Student: The target is the heavy metal resistance transcriptional regulator HmrR: MKKNTDETRDGLSVSRLRGSISNRGSKSHKNLRRVDLARATGCNLETIRYYEKIGVMPEPPRSKNGYRNYQLEHLQRLGFVMRARDLGFSLAEVRELLTLVDGGMQTCAQVRNVAQKHLDDIEVKIDALVRVRGVLSHTVARCSGKQIPDCAVIDALQPVFDAA

The starting nanobody, numbered sequentially like the target, is: DVQLVESGGGLVQPGGSLRLSCAASGRTSILKNMGWFRQAPGKEREFIGAILLADNIAYYAVSEKGRFTISRDNSKNTLYLQMNSLRPEDTAVYYCAAMRYVFNISNPRNYDYWGQGTLVTVSS

Tutor: All structures and binding outcomes here are computed, not measured.

Student: What happens to binding if we go with I57E in the binder's CDR2?

Tutor: I57 has no assignable contacts, because the starting design cannot be placed reliably on the target. Predicted binding gets weaker. The variant's placement is also uncertain, so contacts offer no explanation.

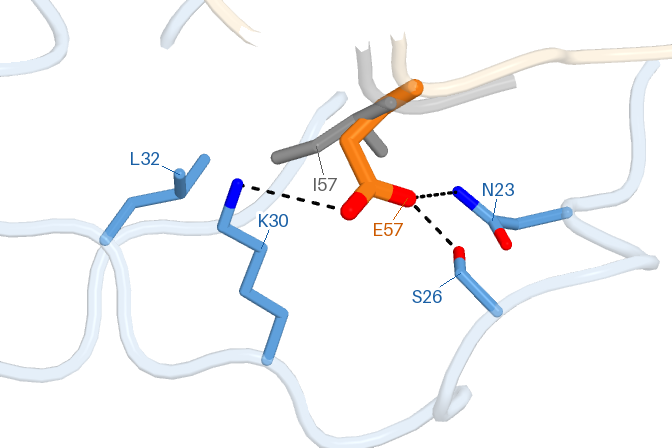
I57E is shown near target N23, S26, K30 and L32, with the old side chain gray, the new one orange and target residues blue. Throughout, dashed lines are the polar contacts of just the one model drawn; a bond that most other predictions lack is treated as absent in the text.

Student: How does D112A, in CDR3, affect complex formation?

Tutor: D112's partners are likewise unknown. Complex formation is predicted to be disfavoured, again with no dependable structure to say why.

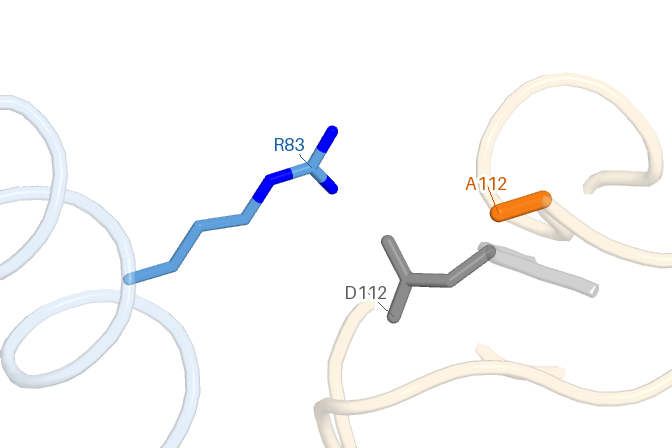
D112A is shown near target R83.

Student: Does K32N, in CDR1, strengthen the binder's hold?

Tutor: K32's contacts are also unknown. Predicted binding strengthens greatly, making this the template, the best design so far. The binder now settles into place, with N32 hydrogen-bonding to target R39 and resting against A40. A neutral amide may suit that arginine better than a positive lysine in this arrangement.

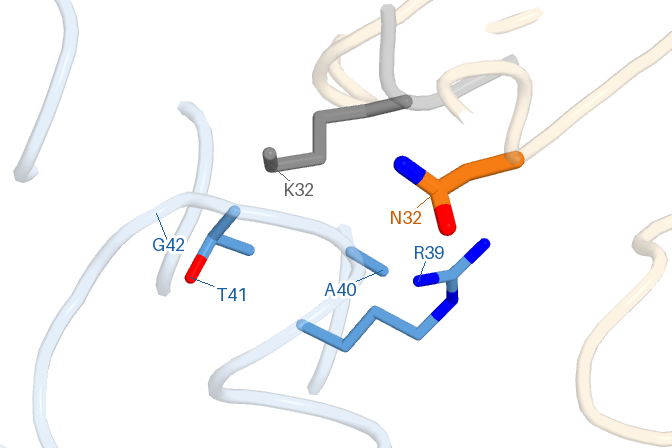
K32N is shown with target R39, A40, T41 and G42.

Student: What happens with D55L+F103V?

Tutor: In CDR2, D55 shares a backbone hydrogen bond with target K30 and touches L32. In CDR3, F103 lies against target G79, F80 and R83. Predicted binding improves, and both replacements enter the template. V103 keeps those partners, while L55 meets target D36, R39 and A40. The binder shifts, bringing Y101 onto target M82 and R83 but breaking N32's hydrogen bond. Leucine plausibly suits the nonpolar parts of its new patch, though neither replacement can take sole credit.

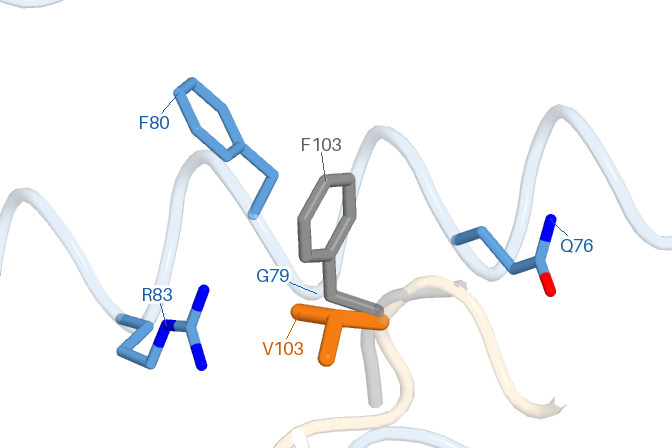
F103V is shown with target G79, F80 and R83, the old binder laid onto the new pose.

Student: Predict the outcome of N32K+N33V+V103L+N110I.

Tutor: N32 now only grazes target A40 and T41, N33 has no steady partner, V103 covers target G79, F80 and R83, and N110 brushes R83. Complex formation is predicted to be favoured, so this becomes the template. The binder shifts again, and the restored K32 rests on target T41, suggesting that asparagine's earlier advantage depended on context. L103 keeps the same patch, while V33 and I110 make no lasting contact. The individual contributions cannot be separated.

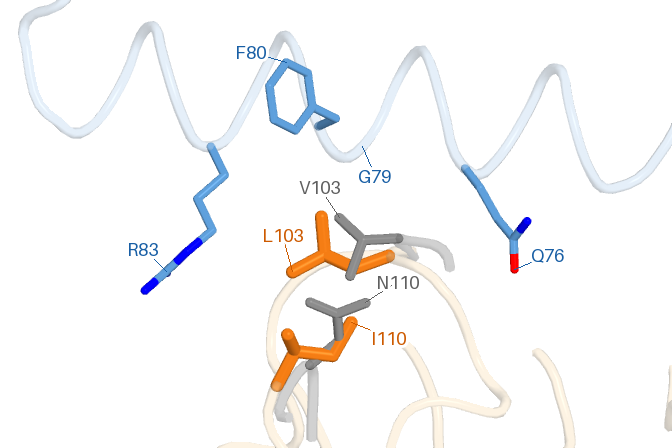
V103L+N110I is shown with target Q76, G79, F80 and R83.

Student: Does L103P strengthen the hold?

Tutor: L103 sits against target G79, F80 and R83. Predicted binding gets weaker. Proline only skims that helix, probably because it offers less reach and constrains the loop.

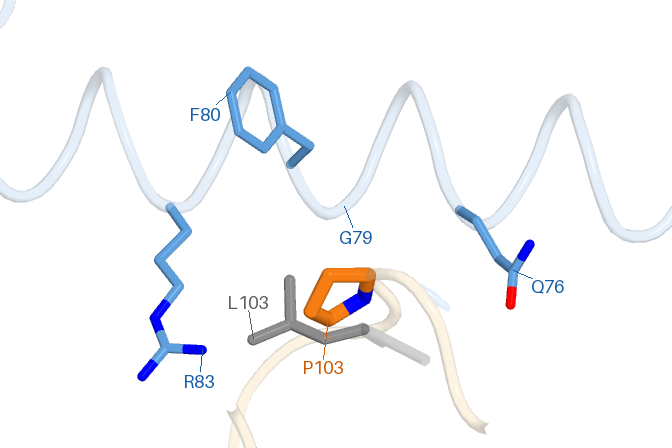
L103P is shown with target Q76, G79, F80 and R83.

Student: What happens if we go with N56D?

Tutor: N56, in CDR2, lightly touches target S26. Predicted binding is roughly unchanged, so the template stays. D56 gains a backbone hydrogen bond to S26, which may merely replace one with water.

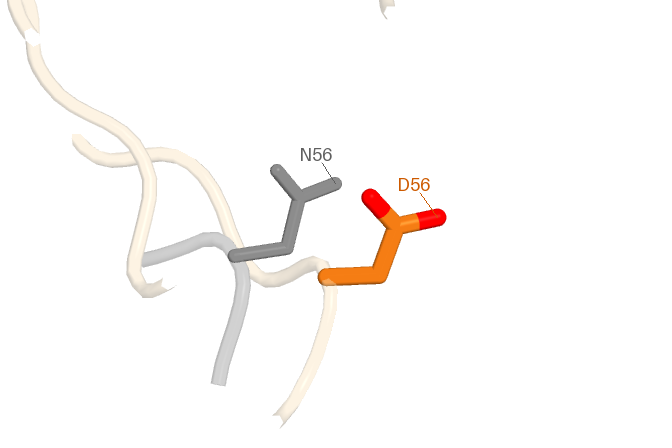
N56D is shown with no target residue close enough to draw.

Student: What is the outlook for the complex with V102E?

Tutor: V102, in CDR3, nestles against target T41 and L75. Complex formation is predicted to be strongly disfavoured. Glutamate keeps both partners and adds target A40, while binder I105 cedes its backbone hydrogen bond with target Q76 to L103. The likely cost is burying a charge without an opposite charge to pair with.

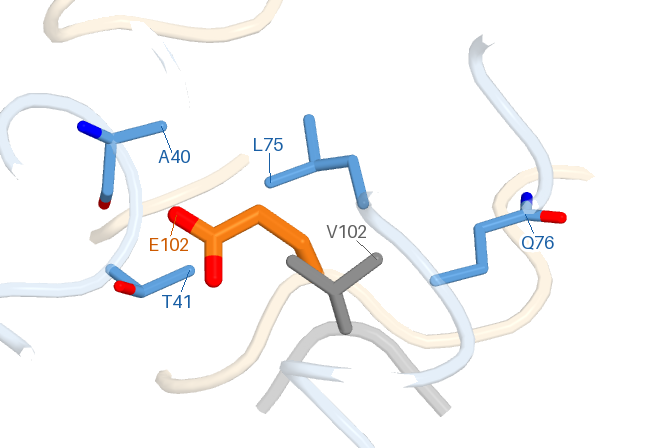
V102E is shown with target A40, T41, L75 and Q76.

Student: Does S106M tighten the hold?

Tutor: S106, in CDR3, just brushes target L12. Predicted binding stays roughly where it was, and serine remains. Methionine finds no steady partner, so its extra nonpolar surface probably goes unused.

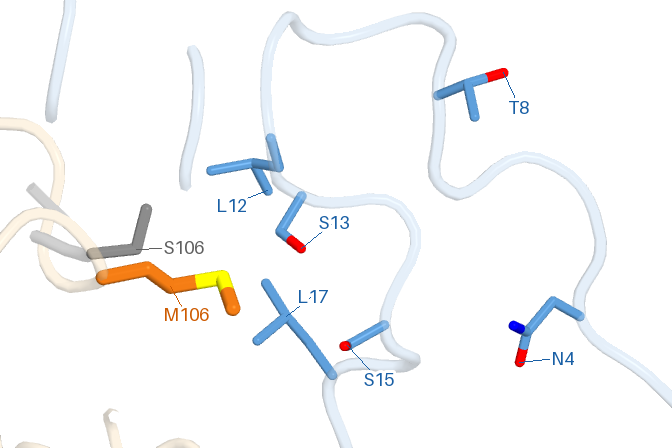
S106M is shown near target T8, L12 and L17.

Student: What happens with L55E+I57T?

Tutor: L55 contacts target D36, R39 and A40, and I57 leans on target H29. Predicted binding gets weaker. E55 forms a salt bridge with R39 and T57 hydrogen-bonds to H29, but E55 also sits near the negative D36. Repulsion and reduced nonpolar surface may outweigh the new bonds.

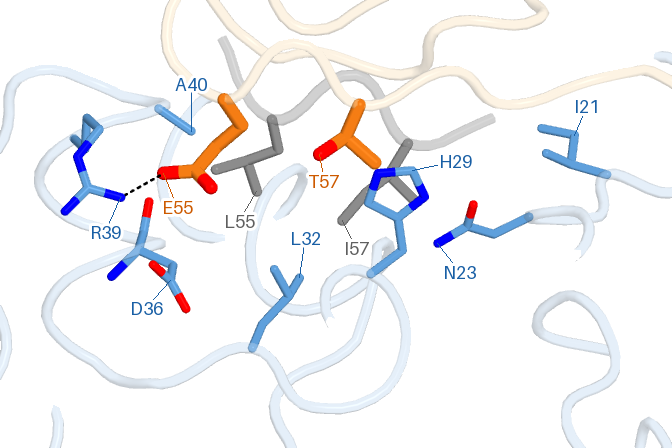
L55E+I57T is shown with target H29, D36, R39 and A40.

Student: Predict the outcome of A54I+L55N+I57T+L103I.

Tutor: A54 touches target R39, L55 and I57 have the partners just described, and L103 covers target G79, F80 and R83. Complex formation is predicted to be strongly disfavoured. I103 keeps its patch, but I54 takes over L55's, leaving N55 and T57 with only glancing contacts. Binder K32 and V102 both lose target T41. Extra bulk at 54 may displace CDR2, though this step does not isolate it.

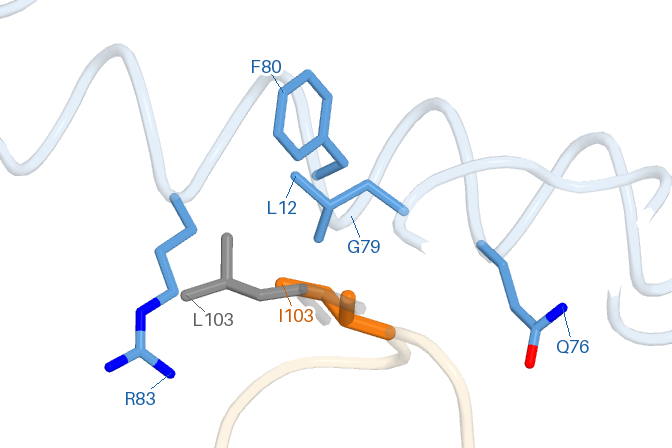
L103I is shown with target Q76, G79, F80 and R83.

Student: Does N104P+I105L strengthen the hold?

Tutor: N104 grazes target Q76, while I105 makes a backbone hydrogen bond to Q76 and touches target L12 and L72. Predicted binding stays about level, and the template is kept. P104 still grazes Q76, but L105 retains only L72. The contacts do not explain why those losses are tolerated.

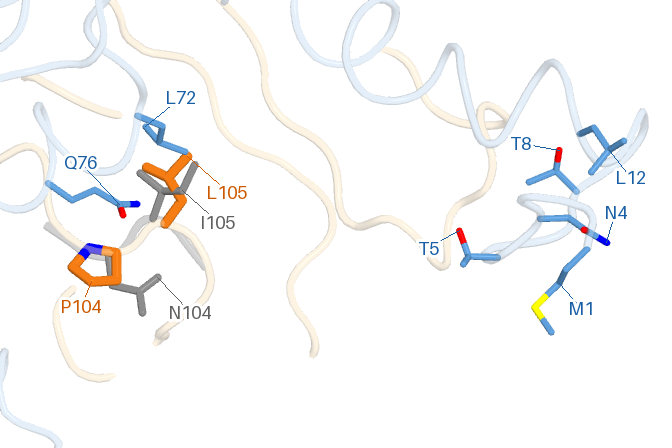
N104P+I105L is shown with target L12, L72 and Q76.

Student: What happens if we go with L52G+Y59L+Y101R+N104T?

Tutor: L52 and N104 skim target L75 and Q76, respectively. Y59 lies against target I21 and L72, and Y101 against target M82, R83 and D86, hydrogen-bonding to D86. Predicted binding gets much weaker, and the binder can no longer be placed reliably. Losing both tyrosines' broad rings is a plausible but unproven cause.

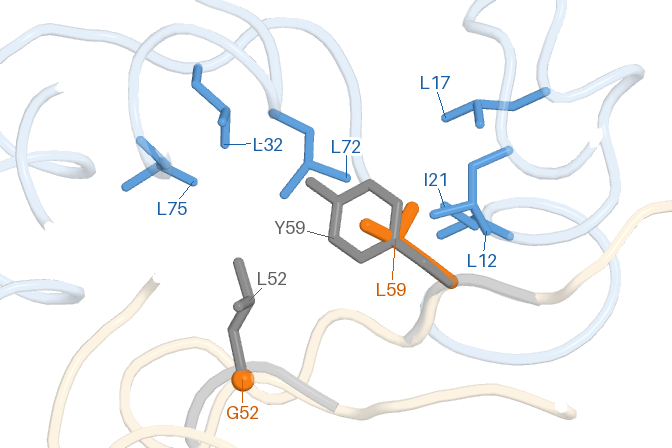
L52G+Y59L is shown with target I21, L72 and L75, the variant laid onto the earlier design's pose.

Student: How does the complex fare with N56S+A58W+N104L+I105S?

Tutor: N56 brushes target S26, A58 has no steady partner, N104 skims target Q76, and I105 engages target L12, L72 and Q76. Complex formation is predicted to be strongly disfavoured. W58 reaches S26 and L104 meets target L17, L72 and Q76, but S105 only grazes target I21. In the shifted binder, L55 also loses target D36 and R39. The new packing apparently cannot make up for disruption in both loops.

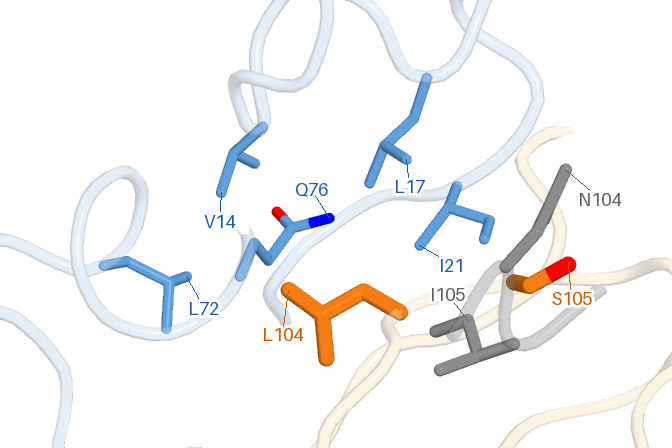
N104L+I105S is shown with target L17, I21, L72 and Q76, the old binder laid onto the new pose.

Student: Does A54Q+Y101W+L103D+N104Y strengthen the hold?

Tutor: A54 touches target R39, while Y101, L103 and, lightly, N104 line the target helix from Q76 to D86. Predicted binding gets much weaker. Q54 gains a backbone hydrogen bond to R39, and Y104 meets target Q76 and F80. However, W101 lacks tyrosine's hydrogen bond to D86, and D103 trades leucine's packing for a salt bridge with target R83. Those losses may dominate.

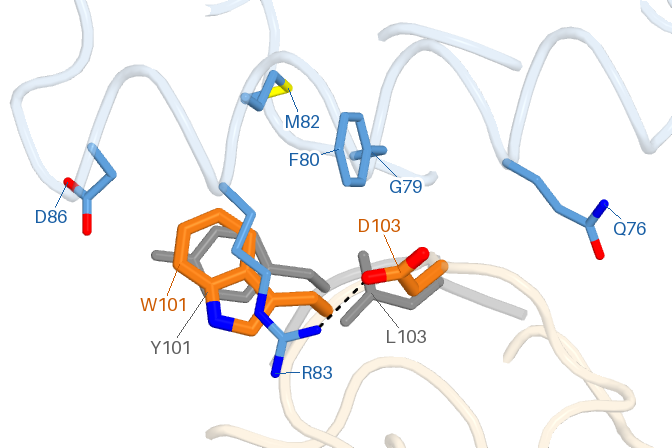
Y101W+L103D is shown with target F80, M82, R83 and D86.

Student: What happens with K32S+L55H+N56I+Y101D?

Tutor: K32 rests on target T41, and N56 brushes target S26. L55 covers target D36, R39 and A40, and Y101 target M82, R83 and D86. Predicted binding drops sharply. S32 only grazes A40, I56 has no steady partner, and H55 hydrogen-bonds to D36's backbone but loses R39. D101 forms a salt bridge with R83 but gives up M82 and D86. Again, polar gains seem not to repay lost packing.

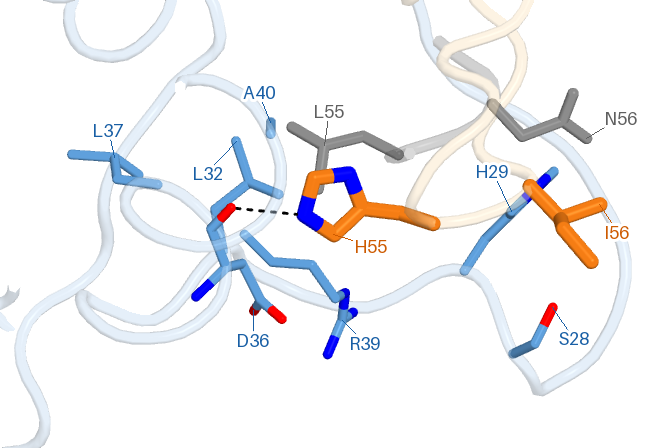
L55H+N56I is shown with target H29, D36, R39 and A40.

Student: Which design comes out best?

Tutor: The template from the fifth step, which is predicted to bind far better than the start. With position 32 back to lysine, it carries N33V+D55L+F103L+N110I: DVQLVESGGGLVQPGGSLRLSCAASGRTSILKVMGWFRQAPGKEREFIGAILLALNIAYYAVSEKGRFTISRDNSKNTLYLQMNSLRPEDTAVYYCAAMRYVLNISNPRIYDYWGQGTLVTVSS

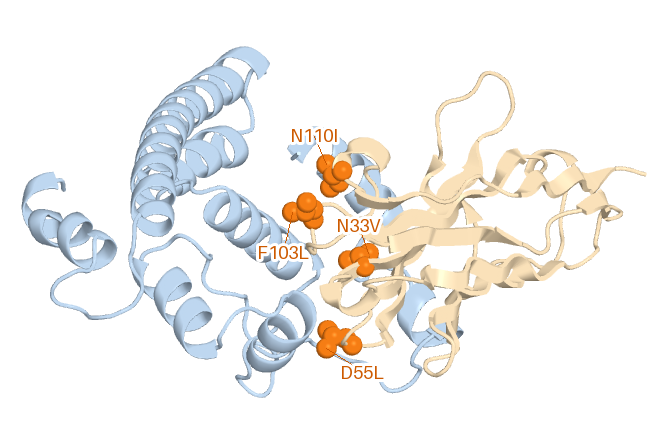
The final complex shows the target in pale blue and the binder in pale orange, with side chains that differ from the start as orange spheres.

Student: What does this target want from a binder?

Tutor: The predictions favour uncharged side chains packed against its helices. In CDR3, that means tyrosine at 101 reaching target M82, R83 and D86, valine at 102 on target T41 and L75, leucine at 103 on target G79, F80 and R83, and isoleucine or leucine at 105 on target L72. In CDR2, they favour a small A54 beside L55 on the target's D36, R39 and A40 patch, with I57 on target H29 and Y59 on target I21 and L72. The framework adds F47 against target L12 and a salt bridge from E64 to target R24.

Binder positions 56 and 106 tolerate the single replacements tried. The predictions argue against glutamate at 102 and proline at 103 and, less directly because replacements came together, against acids at 55, 101 or 103, even where they form a salt bridge.